Side-chain substitutions in a minibinder directed at a DUF1364 domain-containing protein

The target, a DUF1364 domain-containing protein from Gammaproteobacteria, had the sequence: MRFETSPIRSKALRDGARGQTCKLQLAGVCVGGTDTTVLAHLPSAPHGMALKGDDLVAVEACCACHDAIDGRIAYDWQPGEREEAIFSALTRQLHSWAVRGLISVKGAA

The 64-residue starting binder had the sequence: MKKFKEFLEEFLKKVKNPDEIPAEIYKLGVDGLSEYSKMYGAGASDKELEEFAEKYLEKLKKKS

Backbone model:
């Protein structure tokens, strides 16, 4: 049996989260500032992804949204809402990284 | 929701170097994430969301 693809680890992505806006912005939870923002790895990474610690499966999130998405504080999730919030945040995160030059799309000028 | 998790897995497999993401892979990943959110907000059923995810998973697999 062989190991799957190793998780992507990037100090630039982790360090780059400082001072950024929260990409989750959960209503009634988000603190709205930039001073608690960290690169929050998404909980319960999809089965078989071997993505625990993968810095591309992460979003910049304030402390409160991070706690809510991880289940450390209560949030009234409707069916599918947590996953949609994560996917919306990933969309915003990928765009932010591309604009900031932290990721590069092949063929983009 | 199972198919969309598989879609995300496939996307991340194809994004092996964040400094050189193929444009077609990036677009499929972003479009899939964006459209899924729009369908949820419009009240799409779990079945509709799964069928959407399956279509995008297949598109992504064909780019290999």
């Amino acid at each position: 049996m062989r190991f799957e693809t190793s998780p992507i680890r990037s100090k630039a992505l982790r360090d780059g989260a400082r001072g950024q806006t929260c990409k989750l912005q959960l209503a009634g939870v988000c603190v709205g500032g930039t001073d608690t923002t960290v690169l929050a790895h998404l909980p319960s990474a999809p089965h078989g992804m071997a993505l625990k610690g993968d810095d591309l499966v992460a979003v910049e999130a304030c402390c409160a949204c991070h706690d809510a998405i991880d289940g450390r504080i209560a949030y009234d999730w409707q069916p599918g809402e947590r996953e949609e919030a994560i996917f919306s945040a990933l969309t915003r995160q990928l765009h932010s990284w591309a604009v900031r030059g932290l990721i590069s799309v092949k063929g983009a000028a | 929701m199972k198919k969309f998790k598989e879609f995300l897995e496939e996307f991340l497999k194809k994004v092996k170097n964040p400094d050189e993401i193929p444009a077609e892979i990036y677009k499929l990943g972003v479009d899939g994430l964006s459209e899924y959110s729009k369908m949820y907000g419009a009240g799409a059923s779990d079945k509709e969301l799964e069928e959407f995810a399956e279509k995008y998973l297949e598109k992504l697999k064909k780019k290999s």

The site combined a target helix bearing E83, E84, F87, L90 and T91 with loops presenting I8, M49, L56, V57 and I103 to K106. The binder met it with two helices and their connecting loop. All structures and changes in binding were computed predictions rather than measurements. Each step modified the best design so far, termed the reference, and was compared with it.

The first step introduced S37H in the binder's second helix, and predicted affinity worsened. The serine had lightly touched target E84 and S88, whereas the histidine variant could not be placed reliably on the target. The ring may have been too bulky to lie against the target helix.

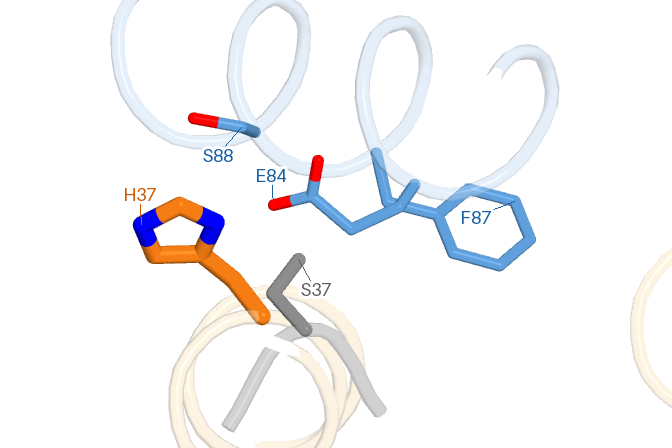
S37H near target E84, F87 and S88, with the old side chain in gray, the new one in orange and target residues in blue. These views use one predicted model apiece and draw its polar contacts as dashes; the description keeps to bonds found in a majority of the models.

With S37N, predicted binding also weakened. Asparagine is smaller than histidine and can form hydrogen bonds, yet the serine's light contact with target E84 and S88 again gave way to an uncertain binding mode. Even a modest enlargement seemed poorly tolerated.

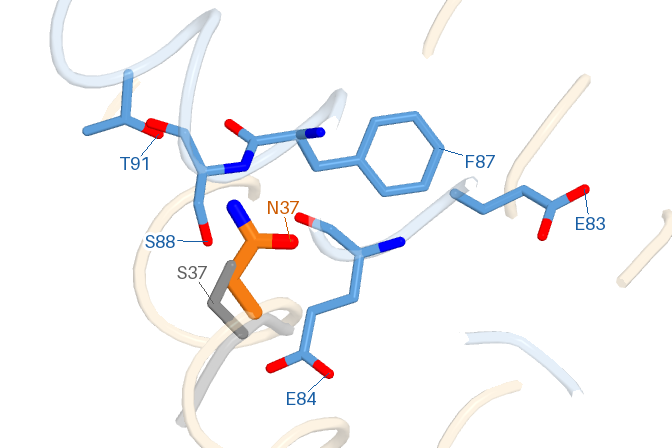
S37N, laid onto the earlier design's pose, near target E84, F87 and S88.

The E9Y variant, altered in the first helix, was predicted to preserve affinity. Glutamate had rested against target M49, and tyrosine extended that contact to A45, P46 and L51, while binder L33 lost its contact with target T91. The broader footprint brought no net gain, and the starting design remained the reference.

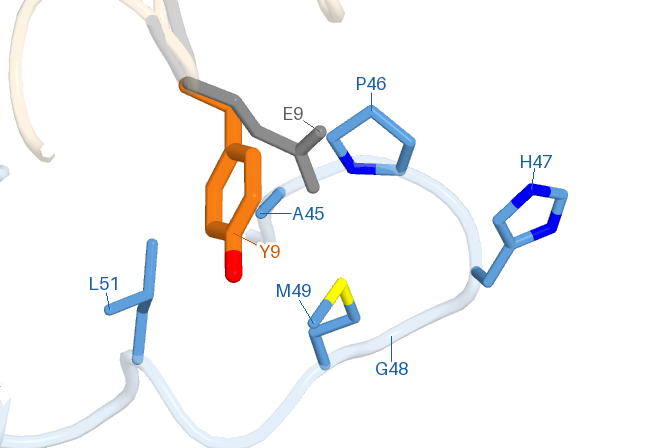
E9Y beside target A45, P46, M49 and L51.

When S37R was introduced, the computed verdict was impaired binding. Arginine might in principle have paired with target E84, which the serine had grazed, but no dependable complex emerged. Together with histidine and asparagine, this suggested a shortage of room at position 37.

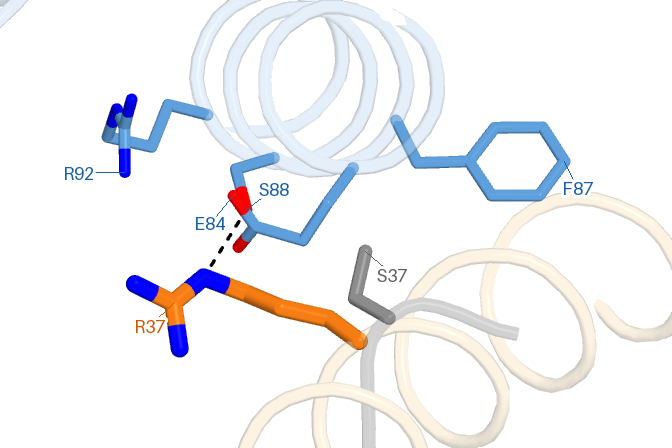
S37R near target E84, S88 and R92.

L12F, in the first helix, gave a large predicted improvement. Leucine had packed against target L51, L56 and V57, and phenylalanine retained L56 and V57. The contacts alone did not explain the gain, although a broad, rigid ring plausibly filled this hydrophobic patch better. The variant became the reference.

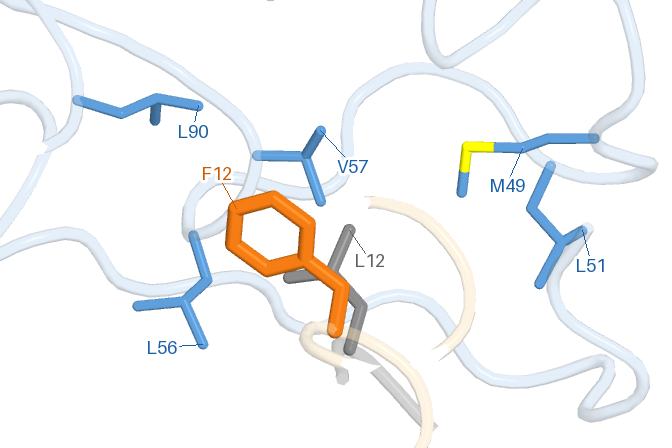
L12F among target L51, L56, V57 and L90.

The modelled affinity of P18I, in the connecting loop, was higher than that of the reference. Proline had contacted target I8 and L56; isoleucine kept I8 and reached L13 and I103 in place of L56. The backbone hydrogen bond to target S104 survived. The branched side chain probably fitted better into this nonpolar cluster, and it was carried forward.

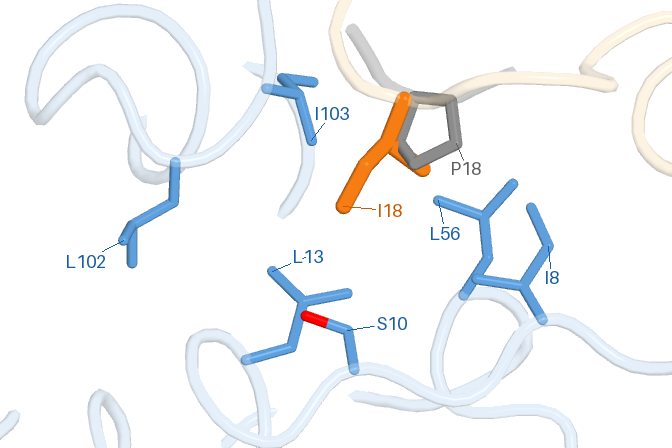
P18I among target I8, L13, L56 and I103.

Y26F, in the second helix, lowered predicted affinity. Tyrosine had lain against target V105, and phenylalanine added L94, A98 and I103, but the binder shifted. Binder V30 and S37 gained contacts, while binder K5 lost a salt bridge to target E83, and binder F12 and V15 parted from target L90 and L56, respectively. Removing the hydroxyl apparently favored local packing at the expense of the wider fit.

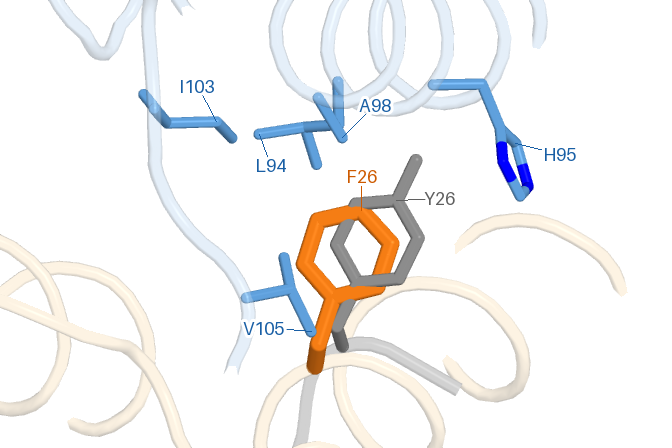
Y26F near target L94, A98, I103 and V105.

With S37A and Y40A together, both in the second helix, predicted binding improved. In the reference, S37 had hydrogen-bonded to target E84 and S88, while Y40 had bonded to the backbone of P79 and E81 and packed against G80 and E84. Binder A37 now sat against target E84 and F87, and A40 made only glancing contact. Elsewhere, binder Y26 gained a hydrogen bond to the backbone of target L94, binder I18 exchanged target I8 for L56, and binder K16 took up I8, although K5 and V15 lost their contacts. Smaller side chains may have let the helix settle more closely. Neither substitution could be credited alone, and both entered the reference.

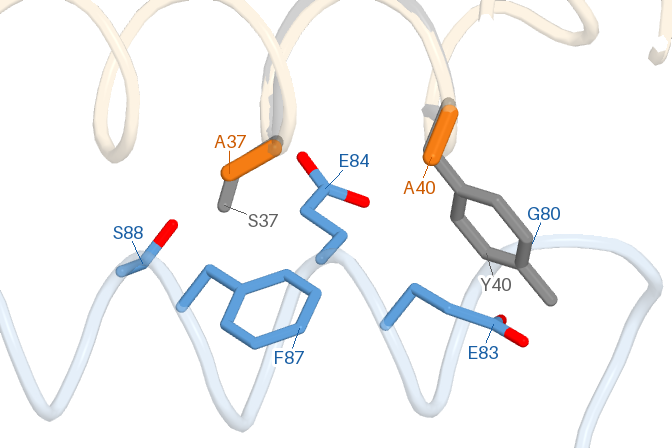
Y40A and S37A near target G80, E84, F87 and S88, with the old binder laid onto the new pose.

The pairing of E9K and L33R was predicted to reduce affinity sharply, leaving no reliable binding mode. Binder E9 had only brushed target M49 and A50, whereas L33, in the second helix, had packed against F87 and L90. Forcing a charge into that hydrophobic contact was the likelier cause, though the substitutions were not tested separately.

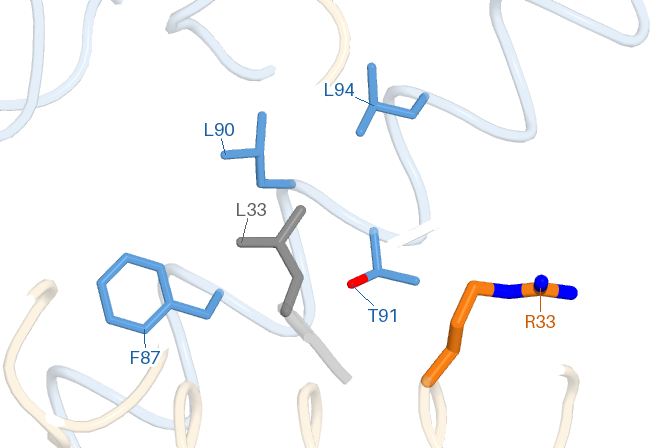
L33R, laid onto the earlier design's pose, near target F87, L90 and L94.

When I18W and A40M were combined, the computed result was a severe impairment. Isoleucine had packed against target L56 and I103, with a backbone bond to S104, but tryptophan lost these and merely grazed R9. Methionine packed against target E83, which alanine had only skimmed. The binder moved, separating its F12 from target L90 and its K16 from target I8. The indole was perhaps too large for the loop's niche, although methionine may have contributed.

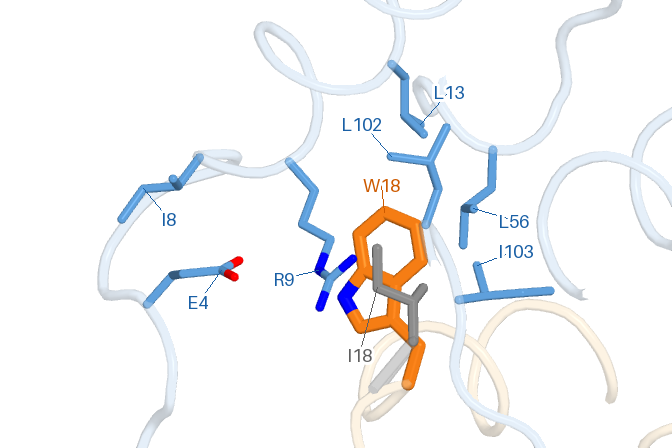
I18W near target R9, L56 and I103.

F4Y, in the first helix, produced a predicted loss of affinity. Either ring packed against target F87, but with tyrosine binder M1, F12 and K16 lost contact with target F87, L90 and I8, respectively, while binder A37 gained target S88. The added hydroxyl seemed to disturb the seating of the first helix.

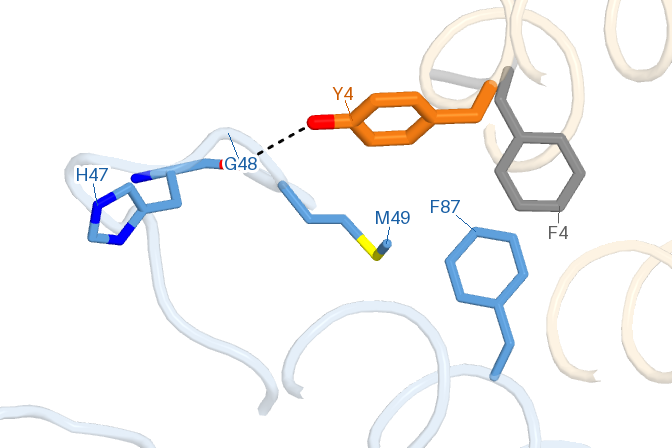
F4Y near target M49 and F87.

For M1I, at the binder's amino terminus, modelled affinity fell below that of the reference. Methionine had packed against target F87, whereas isoleucine held no consistent contact. The shorter, branched side chain presumably lacked the necessary reach and flexibility.

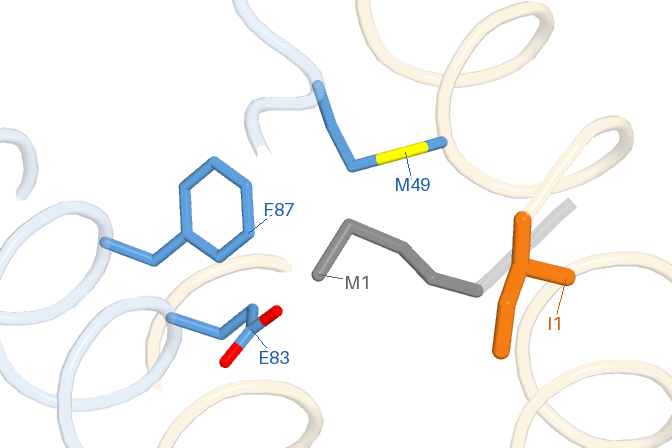
M1I near target M49, E83 and F87.

The loop substitutions E20V and I21D worsened predicted affinity greatly, and the binder could no longer be positioned with confidence. Binder E20 had scarcely met target S104, but I21 had packed against I103 and V105 while its backbone bonded to S104 and K106. Aspartate would suit those nonpolar neighbors poorly and might unsettle the backbone pairing, but its effect was not isolated.

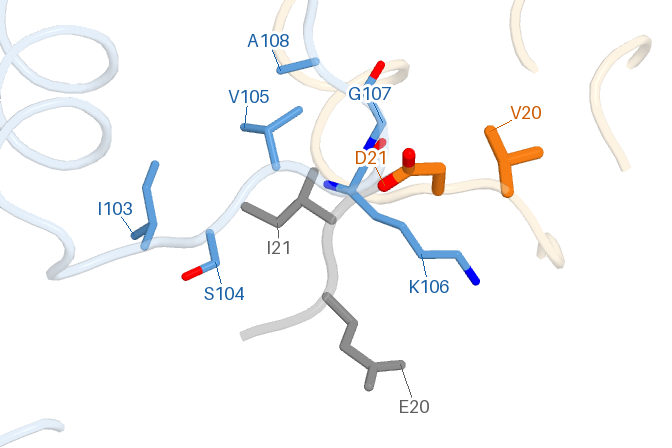
I21D and E20V, laid onto the earlier design's pose, along target I103 to K106.

With K16Q, at the end of the first helix, predicted binding stayed about where it was. Lysine had hydrogen-bonded to the backbone of target S6 and packed against I8, while glutamine only brushed T5, S6 and I8. These peripheral interactions evidently added little, and lysine was retained.

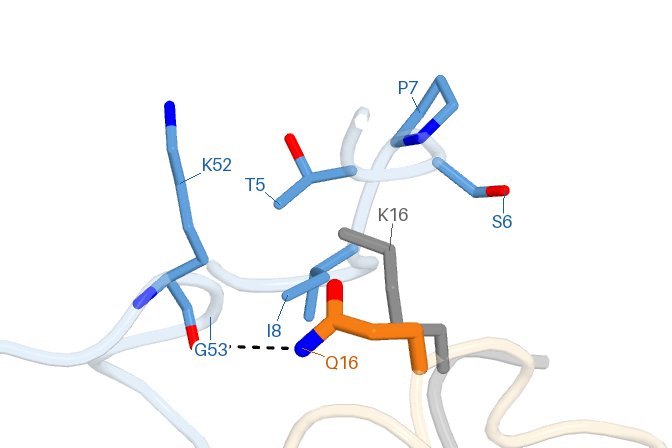
K16Q beside target T5, S6 and I8.

The E20H variant was likewise computed to preserve affinity. Histidine packed against target K106, where glutamate had made slight contact with S104. This side chain appeared to matter little, which pointed further toward I21D as the cause of the earlier paired loss. The reference was unchanged.

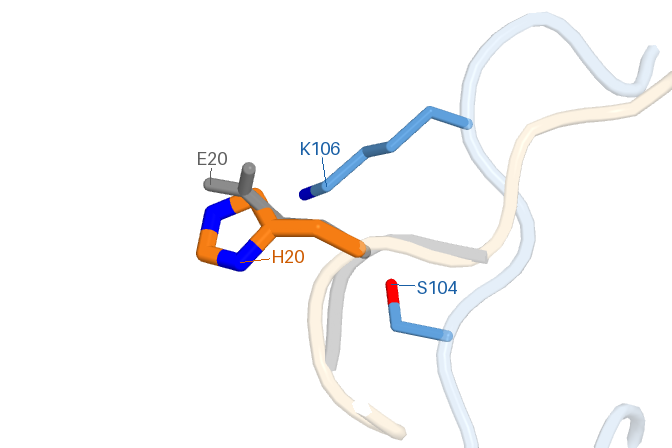
E20H beside target S104 and K106.

When K5E reversed a charge in the first helix, no appreciable change in binding was predicted. Lysine, no longer paired with target E83 in this reference, had only skimmed G48 and M49, and glutamate lay against H47. The position was probably exposed enough to accept either charge, and the substitution was not kept.

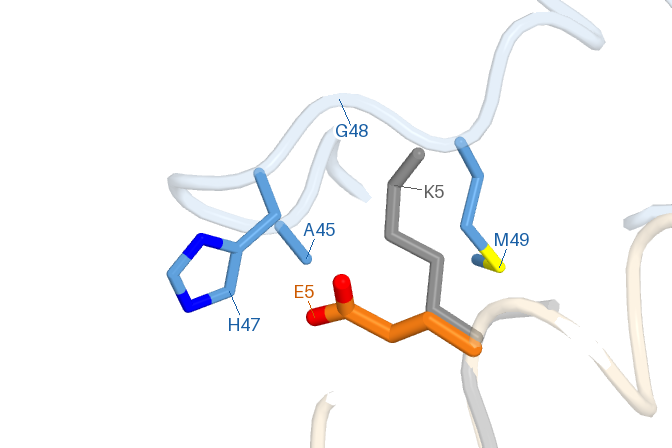
K5E near target H47, G48 and M49.

F12Y with Y26L gave a large predicted impairment and no well-defined complex. Binder F12 had packed against target L56, V57 and L90. Binder Y26 had contacted L94 and V105 and hydrogen-bonded to the backbone of L94 and H95. One substitution put a hydroxyl into a hydrophobic patch, and the other removed a ring and its hydrogen-bonding group; either could have been responsible.

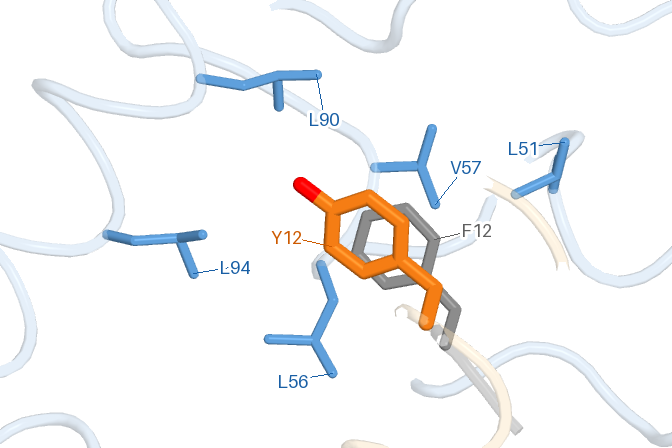
F12Y among target L56, V57, L90 and L94.

The modelled affinity of the variant carrying K5N and A37F was far below that of the reference, and its placement was uncertain. Binder K5 had been marginal to the interface, near target G48 and M49, whereas A37 had fitted against E84 and F87. Crowding by phenylalanine would agree with the earlier enlargements at position 37, although this pair could not establish it.

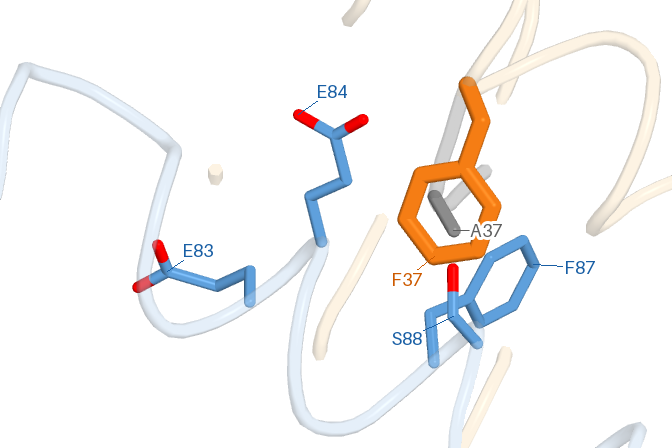
A37F near target E83, E84, F87 and S88.

K5S left predicted affinity essentially unchanged and was not adopted. Serine grazed target P46 in place of the lysine's light contact with G48 and M49. As with glutamate, the result suggested that position 5 contributed little to this reference.

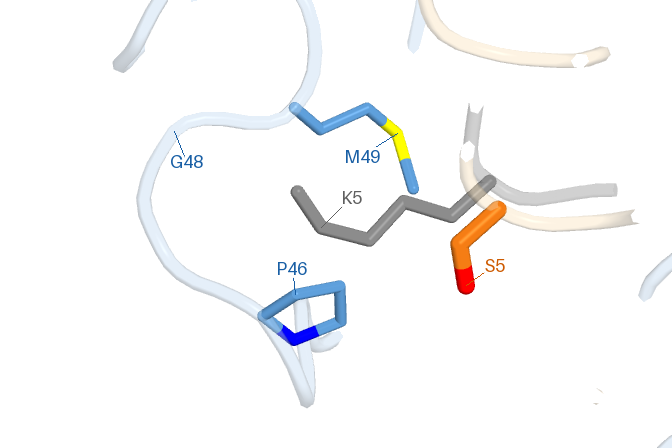
K5S near target P46, G48 and M49.

The best design overall carried L12F, P18I, S37A and Y40A. It had a confidently modelled interface and was predicted to bind far better than the starting design.

Its sequence was: MKKFKEFLEEFFKKVKNIDEIPAEIYKLGVDGLSEYAKMAGAGASDKELEEFAEKYLEKLKKKS

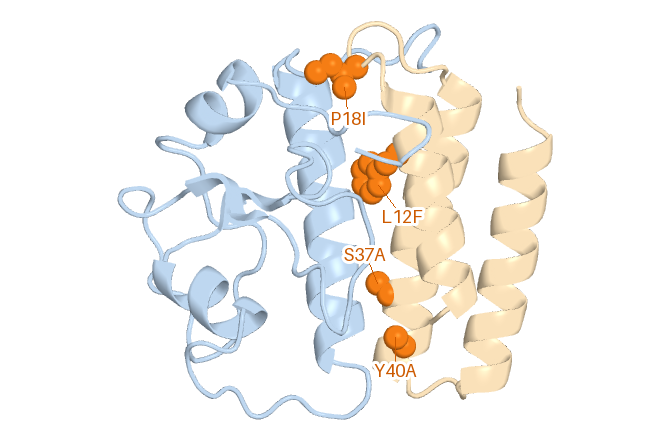
The whole final complex, with the target in pale blue, the binder in pale orange and side chains differing from the start as orange spheres.

Taken together, the predictions favored a hydrophobic binder face with closely matched side-chain sizes. Phenylalanine at binder position 12, against target L56, V57 and L90, gave the largest gain. Target F87 was surrounded by binder M1, F4, L8, L33, Y36 and A37, with methionine preferred to isoleucine at position 1 and phenylalanine to tyrosine at position 4. In the loop, the predictions favored isoleucines at positions 18 and 21, packed against target I103 and bonded through their backbones to the S104 to K106 segment. Tyrosine was preferred at position 26, beside target L94 and V105, and alanines at positions 37 and 40 were favored as a pair.

The predictions argued most consistently against anything larger than serine at binder position 37. On the less direct evidence of paired substitutions, they also disfavored charge at positions 21 and 33, tryptophan at 18 and tyrosine at 12. Binder positions 5, 9, 16 and 20 each tolerated substitution, but new contacts at these margins brought no predicted advantage.